Student: A phenylalanine in a loop near the target's C-terminus stands out at this site, ringed by antibody side chains. The target is a leucine-rich repeat domain-containing protein from unclassified Wolbachia, possibly just one domain of it.

Target: MLHLNDNKISDEGAKALANGKLTSFTSLNLGKNNISDEGVKELSKLTNLTSLNLSNNNIGDEGVKELSKLTNLTSLNLSNNNIGDEGVKELSKLTNLTSLNLSFSCIFP

Starting antibody Fv: VH: QVQLQQSGPELVRPGASVKMSCKASGYTSTPTFIHWVKQRPGQALEWIGMILPLIDMTTLNQKFRGKATLNVDKSSNTAYMQLSSLTSEDSAVYYCARTYRKVVYWGQGTTLTVSS VL: DIQMTQSPASLSASVGETVTITCRASENVDEGLTWYQQKQGKSPQLLVYNADKLAEGVPSRFSGSGSGTQFSLKINSLQPEDFGGYFCQHSLIDPQTFGGGTKLEVK

Folding the sequences together gives this model.
């Protein structure tokens, strides 16, 4: 598990992580950062991830659509983001999920 | 407005099973888990588990494995919990709860009394 | 499982006083800490989510703080309606667990 939570990581930081030497990691904690859907698009390149914490970021339904490419995920924390029905429907593509947290995510009008 | 209406109080014998319900009204298209919680008098709340109907995902606290079963009827927007092999330790108030946006909605509770 | 240790278990205070209730997690829960008020015989009501975010309609005399393993709920200038039960809950990882609760009583 690589713990990078509460580090003010932006979308550019997420891009740098995805293009660095993290391709072998299976577990990543990026909670409480400043990551949006654009940063998640970059993180979706980390196809070996089985556990990902993106709690307390600025992720919406389009970001969740990108996360659905991470088909090895068994654990995903998306609490306190901006995820609605369309984002949750995309999560059904993650057939290996056994742990999911969506607490306090908002639905946008 | 989201409202959670739970089934009425139950008085049952030891060894029996009981099935209680939690019906959501208001917004019926919600992307969040329905949680079940146990509260014995004077004791802390215990999390039983949760179900996410939209993708048919259920998580149960290991402590309640073999005791509790969670189900949902999507057509009626009603969650169910069945408790089996009842003992006096199962006497409690049971709540359902759901987080929607930045709000937590709680049912009014179902009182279960197991007596011989 | 992550154990939540809440203190004090009971607390007596007068209207106008300021009180603080604490929760300690046995492991890091990030900001995944929620505070509830529960009046006797009633369902819980949300006070604070995400450790320090005040729920809609909750008076500003309530505040939450902390992250990781140590969290506090502070009530400034207690009002008569503030007496009752209080408890925390973590939701970072399953099973979710609750603190043992604090009974806040009028002195």
């Amino acid at each position: 598990m690589l713990h990078l939570n509460d580090n003010k990581i932006s979308d550019e930081g997420a891009k740098a992580l995805a293009n660095g030497k993290l391709t072998s990691f299976t577990s990543l904690n990026l909670g409480k950062n400043n990551i949006s859907d654009e940063g998640v698009k970059e993180l979706s390149k980390l196809t070996n991830l089985t556990s990902l914490n993106l709690s307390n970021n600025n992720i919406g339904d389009e970001g969740v659509k990108e996360l659905s490419k991470l088909t090895n995920l068994t654990s995903l924390n998306l609490s306190n983001n901006n995820i609605g029905d369309e984002g949750v429907k995309e999560l059904s593509k993650l057939t290996n999920l056994t742990s999911l947290n969506l607490s306090f995510s908002c639905i946008f009008p | 407005q989201v409202q959670l209406q739970q089934s009425g109080p139950e008085l049952v014998r030891p060894g029996a099973s009981v099935k209680m319900s939690c019906k959501a009204s208001g917004y019926t298209s919600t992307p969040t888990f329905i949680h079940w919680v146990k509260q014995r008098p004077g004791q802390a709340l215990e999390w039983i588990g949760m179900i996410l109907p939209l993708i048919d995902m259920t998580t149960l606290n290991q402590k309640f494995r073999g005791k509790a079963t969670l189900n949902v009827d999507k057509s009626s927007n009603t969650a169910y919990m069945q408790l089996s092999s009842l003992t006096s330790e199962d006497s409690a108030v049971y709540y359902c709860a759901r987080t929607y946006r930045k709000v937590v909605y709680w049912g009014q509770g179902t009182t279960l009394t197991v007596s011989s | 499982d992550i154990q939540m240790t809440q203190s004090p278990a009971s607390l007596s205070a007068s209207v106008g006083e300021t009180v603080t209730i604490t929760c300690r997690a046995s492991e890091n829960v990030d900001e995944g800490l929620t505070w509830y008020q529960q009046k006797q015989g009633k369902s819980p009501q949300l006070l604070v989510y995400n450790a320090d975010k005040l729920a809609e309609g909750v008076p500003s005399r309530f505040s939450g703080s902390g992250s990781g393993t140590q969290f506090s709920l502070k009530i400034n200038s207690l009002q008569p309606e503030d007496f009752g039960g209080y408890f925390c809950q973590h939701s970072l990882i399953d099973p979710q667990t609750f603190g043992g609760g604090t009974k806040l009583e009028v002195k």

How should I read the designs?

Tutor: All structures and binding changes here are computed, not measured. Numbering is sequential along each chain. HC and LC mark the antibody's heavy and light chains, and unmarked residues, like that phenylalanine, Phe104, are the target's.

Student: What does LC Asp94 to Ser do?

Tutor: Predicted binding is essentially unchanged. This CDR-L3 aspartate only grazes Ser99, and serine just brushes Thr98 and Ser99, so little seems at stake. The starting design stays.

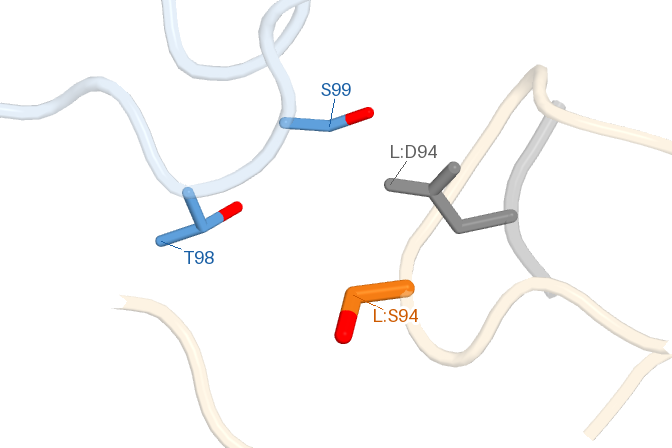
LC Asp94 to Ser beside Thr98 and Ser99, with the old side chain gray, the new one orange and target residues blue. Throughout, dashed lines are the polar contacts of just the one model drawn; the text follows the consensus of the predictions, so the two can differ.

Student: And HC Tyr100 to Trp, in CDR-H3?

Tutor: Computed binding holds steady. Tyrosine hardly reaches Ile107, whereas the larger tryptophan rests against Cys106 and Phe108. However, HC Lys102 loses its hydrogen bond to Asn80, perhaps offsetting that. The mutation is dropped.

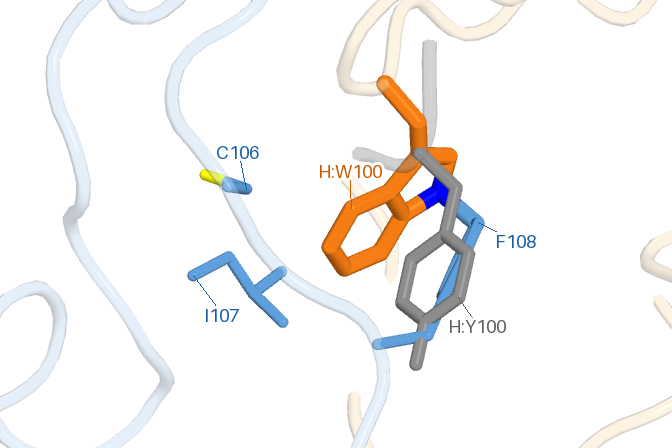
HC Tyr100 to Trp, with Cys106, Ile107 and Phe108.

Student: What about HC Phe33 to Val, in CDR-H1?

Tutor: Predicted affinity stays about level. Phenylalanine lies against Leu100 and valine against Leu102, trading one hydrophobic partner for another. New CDR-H3 contacts with Cys106 and Phe108 bring no clear benefit, so the starting design remains.

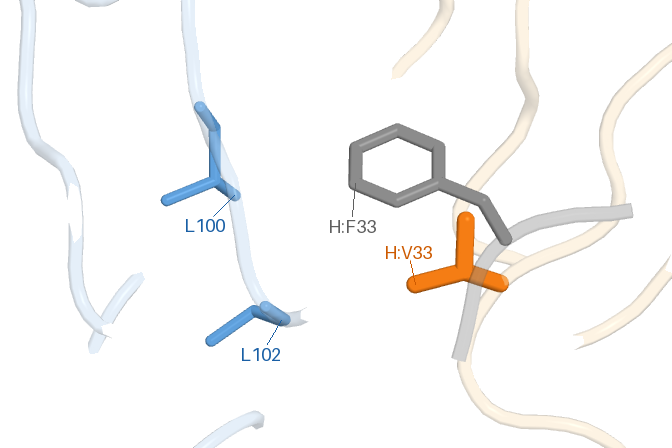
HC Phe33 to Val, with Leu100 and Leu102.

Student: Suppose we combine HC Leu52 to Ala, HC Ile55 to His, HC Met57 to Thr and LC Leu92 to Ser?

Tutor: Computed binding goes down sharply, and the set is discarded. The original CDR-H2 side chains meet Val88, Ser92 and Leu100, respectively, while the LC Leu92 backbone hydrogen-bonds to Asn77. The mutant cannot be placed reliably, so its contacts are unknown. Smaller or more polar residues probably cover this largely hydrophobic patch poorly, but no single mutation can be blamed.

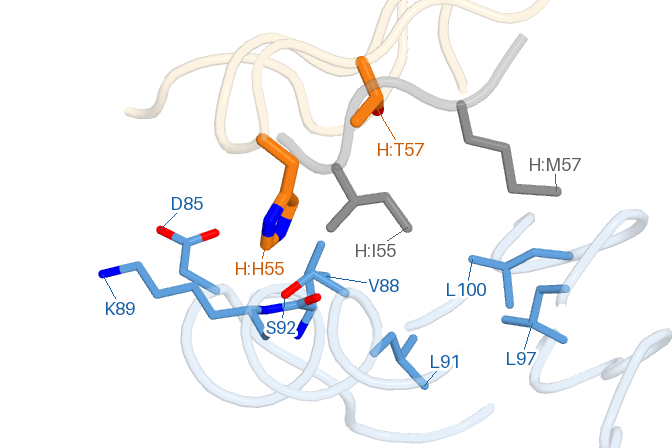
HC Ile55 to His and HC Met57 to Thr, with Val88, Ser92, Leu100 and neighbors.

Student: How does HC Phe33 to Pro fare?

Tutor: It is predicted to boost binding greatly, making this the best design so far. Proline trades Leu100 for Leu102, as valine does, so that alone cannot explain it. HC Pro31 also gains Phe108, HC Leu52 gains Leu102, and HC Met50 replaces HC Met57 against Leu100, though the bond from HC Lys102 to Asn80 disappears. Proline's backbone constraint may shape the loop for a closer fit.

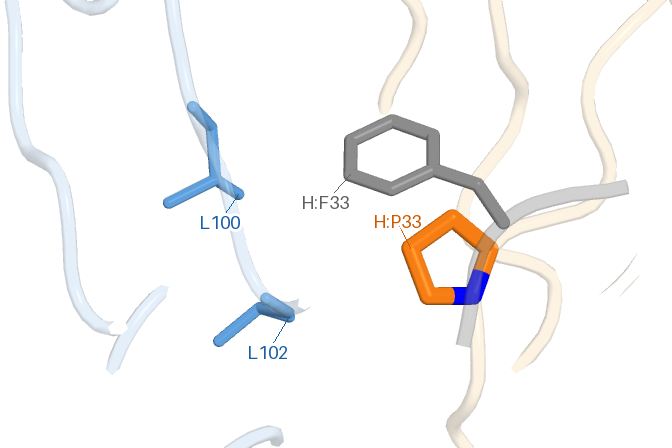
HC Phe33 to Pro, with Leu100 and Leu102.

Student: From there, what happens with LC Asp94 to Tyr?

Tutor: Predicted affinity decreases steeply, so aspartate stays. In this background it sits against Ser99 and hydrogen-bonds to it through the backbone. Tyrosine still touches Ser99 but bonds to the Leu100 backbone instead. The antibody shifts, and the HC loses contacts with Thr98, Leu100 and Phe108, suggesting the ring is too bulky here.

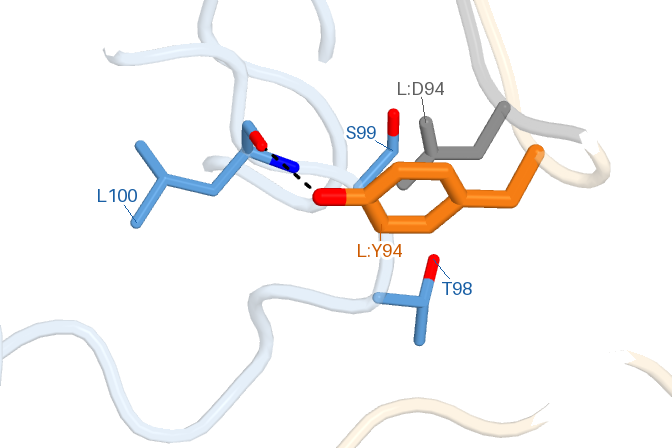
LC Asp94 to Tyr, with Thr98, Ser99 and Leu100.

Student: And HC Tyr100 to Gly?

Tutor: Predicted binding is improved, and this becomes the best design so far. Tyrosine leans on Phe108, while glycine scarcely touches the target. HC Tyr27 now meets Phe108, HC Pro31 moves from Phe108 to Gly84, and HC Ile55 reaches Val88. Removing the ring may let neighbors settle in, which would fit the lack of gain from tryptophan.

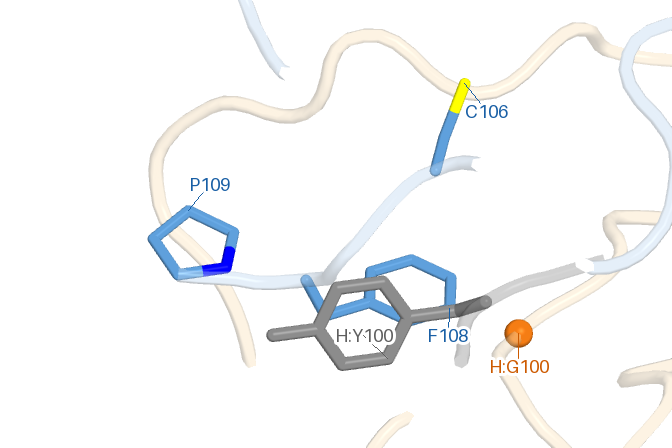
HC Tyr100 to Gly, with Cys106, Phe108 and Pro109.

Student: What does HC Arg101 to Lys change?

Tutor: Computed binding hardly moves. Both long, positive residues hydrogen-bond to Asn82 and the Asn81 backbone and touch Ile107. Lysine adds contact with Ser105 and Cys106, including a backbone-to-backbone bond with the latter, yet the two seem interchangeable. Arginine is kept.

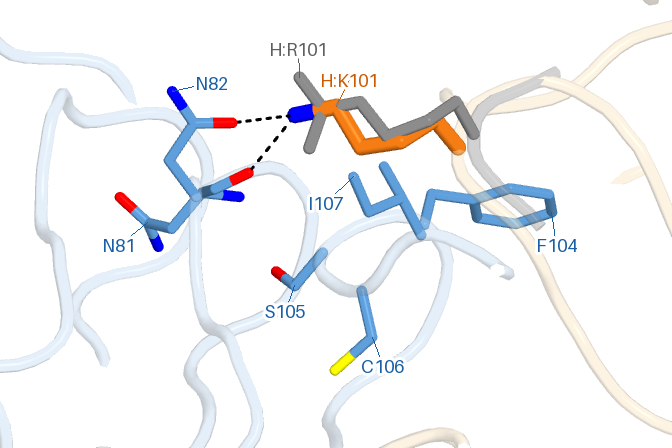
HC Arg101 to Lys, with Asn81, Asn82 and Phe104 through Ile107.

Student: How about LC Asp94 to Ser in this background?

Tutor: Predicted affinity is about the same. Serine preserves the contact and backbone bond with Ser99 and adds a side-chain hydrogen bond to it. The negative charge appears dispensable, but aspartate stays.

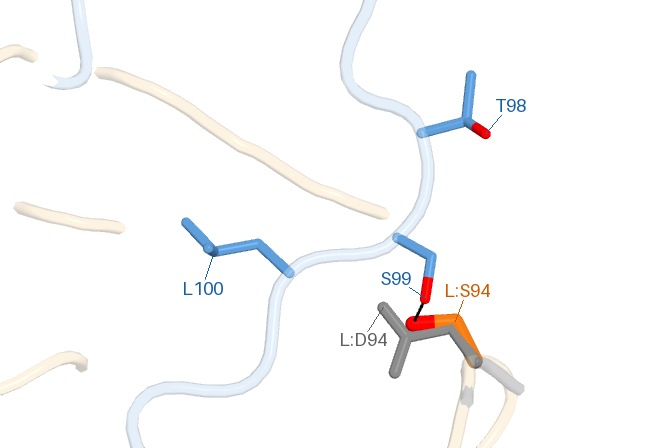
LC Asp94 to Ser, with Thr98, Ser99 and Leu100.

Student: And HC Thr99 to Tyr?

Tutor: There is no real change in computed binding. Both residues nestle against Ser103 and Phe104, so the ring fits without finding new partners, while HC Ile55 loses Val88. Threonine remains.

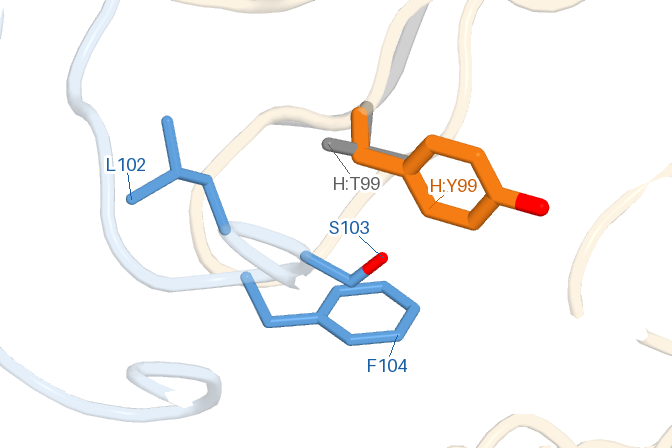
HC Thr99 to Tyr, with Leu102, Ser103 and Phe104.

Student: What comes of HC Thr30 to Tyr, HC Thr32 to Tyr, HC Arg98 to Ile and LC Asp30 to Gln together?

Tutor: They are predicted to diminish binding severely and are set aside. HC Tyr32 adds a bond to the Ile107 backbone, and HC Ile98 keeps arginine's contact with Phe108. But HC Tyr30 loses threonine's hold on Phe108, and LC Gln30 forfeits aspartate's hydrogen bonds to Asn5, Asn29 and Asn53. HC Pro31 also leaves Gly84 and Cys106. Crowding in CDR-H1 and the lost bonds are both plausible causes.

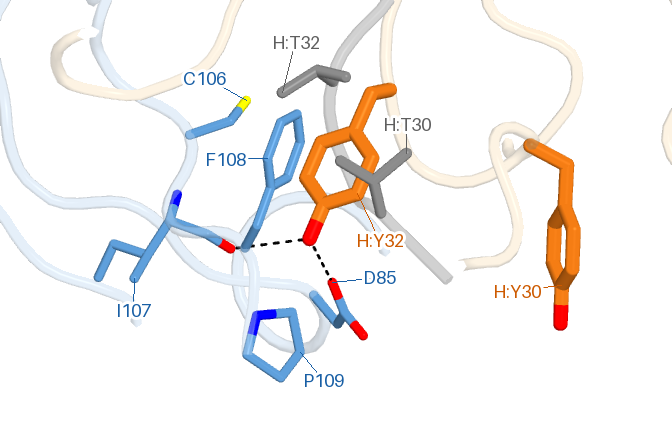
HC Thr32 to Tyr and HC Thr30 to Tyr, with Asp85 and Cys106 through Pro109.

Student: What about HC Thr32 to Ile, HC Leu54 to Phe, HC Arg101 to Phe and LC Leu92 to Ile?

Tutor: Computed binding goes down a long way, so none is kept. HC Ile32 retains Phe108 but loses Cys106, and HC Phe54 retains Lys89 but loses Asp85 and Val88. HC Phe101 has no side-chain donor to replace arginine's bonds to Asn81 and Asn82, and LC Ile92 loses the backbone bond to Asn77. Any of these losses could contribute.

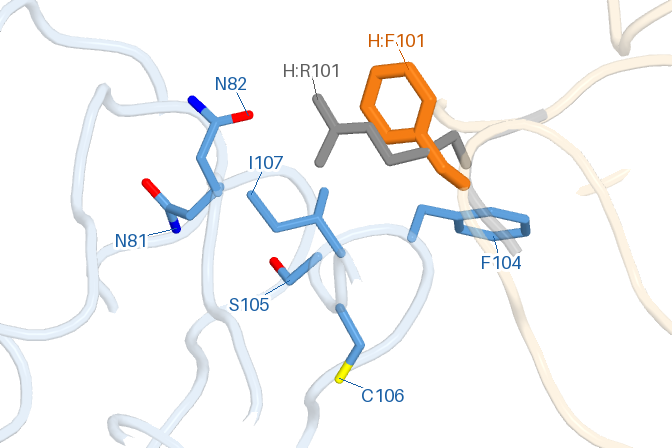
HC Arg101 to Phe, with Asn81, Asn82 and Phe104 through Ile107.

Student: And LC Asp94 to Gly?

Tutor: Predicted binding is greatly reduced, and aspartate stays. Glycine keeps the backbone bond to Ser99 but has no side chain to rest against it, while LC Ser91 gains a bond to Asn77. These modest changes hardly explain the drop. Glycine may make the loop too flexible.

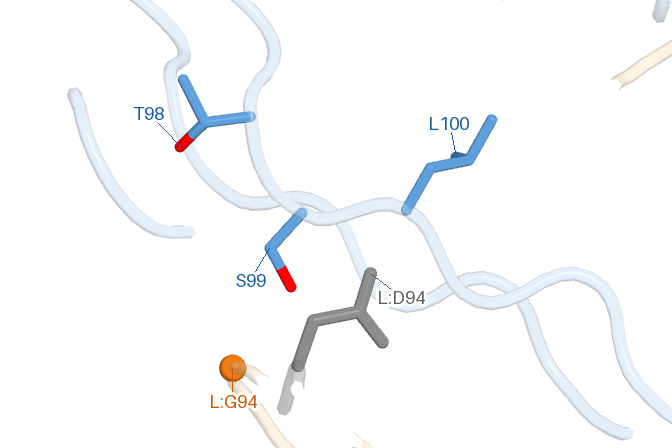
LC Asp94 to Gly, with Thr98, Ser99 and Leu100.

Student: What if we combine HC Thr32 to Asn, HC Thr99 to Tyr, HC Arg101 to Lys and LC Leu92 to Phe?

Tutor: Predicted affinity increases, giving a new best design so far. HC Asn32 keeps Cys106 and Phe108, and its amide adds a hydrogen bond to the Cys106 backbone. HC Tyr99 and HC Lys101 make the same contacts as when introduced singly, and LC Phe92 preserves the backbone bond to Asn77. LC Asn50 gains a bond to Asn80, while HC Pro33 loses Leu102. The tyrosine and lysine are each neutral alone, so the gain may come from the other mutations or the combination.

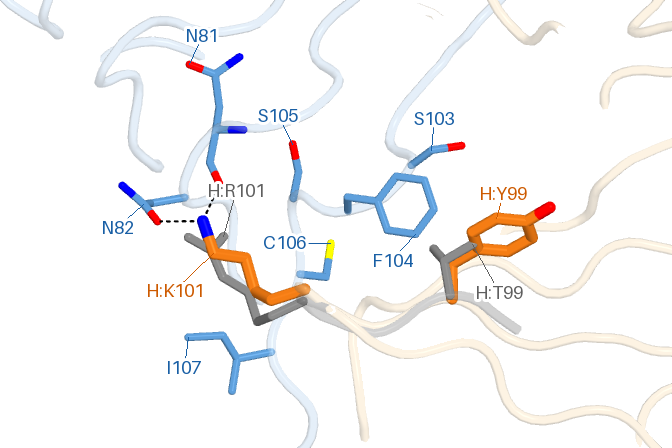
HC Arg101 to Lys and HC Thr99 to Tyr, with Asn81, Asn82 and Ser103 through Ile107.

Student: On that design, what does LC Asp94 to Ser do?

Tutor: Predicted binding is practically unchanged. Serine holds Ser99 as aspartate does but lacks its bond to the Leu100 backbone. Renewed contacts of HC Pro33 with Leu102 and HC Leu52 with Val88 may compensate. Aspartate is retained.

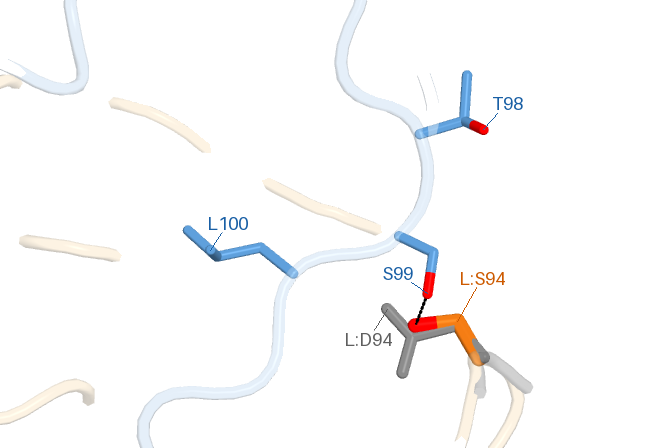
LC Asp94 to Ser, with Thr98, Ser99 and Leu100.

Student: Which design is best overall?

Tutor: The one with HC Asn32, Pro33, Tyr99, Gly100 and Lys101, plus LC Phe92. Its predicted binding is far stronger than the starting design's, with a confidently modelled interface.

Final design: VH: QVQLQQSGPELVRPGASVKMSCKASGYTSTPNPIHWVKQRPGQALEWIGMILPLIDMTTLNQKFRGKATLNVDKSSNTAYMQLSSLTSEDSAVYYCARYGKKVVYWGQGTTLTVSS VL: DIQMTQSPASLSASVGETVTITCRASENVDEGLTWYQQKQGKSPQLLVYNADKLAEGVPSRFSGSGSGTQFSLKINSLQPEDFGGYFCQHSFIDPQTFGGGTKLEVK

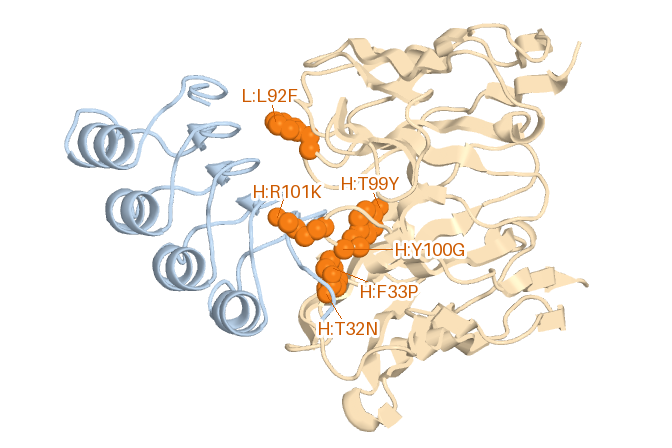
The final complex, with the target pale blue, the antibody pale orange and side chains that differ from the start as orange spheres.

Student: So what does this target want from a binder?

Tutor: The predictions favor aromatic and aliphatic cover for its loop phenylalanines: HC Tyr99, HC Val104, LC Leu46 and LC Tyr49 around Phe104, and residues including HC Val2, HC Tyr27 and HC Tyr105 around Phe108. Hydrophobic CDR-H2 side chains suit Val88, Leu100 and Leu102. Proline at HC 33 and glycine at HC 100 give the clearest individual gains, probably through overall fit.

Polar partners matter too: lysine or arginine at HC 101 for Asn81 and Asn82, asparagine at HC 32 for the Cys106 backbone, and LC Asp30 and LC Asn50 for the target's asparagines. LC 94 favors a small polar side chain, aspartate or serine, so avoid tyrosine and glycine there. Stripping hydrophobic residues from CDR-H2, crowding CDR-H1 and putting phenylalanine at HC 101 also look unfavorable, though that evidence comes only from combined mutations.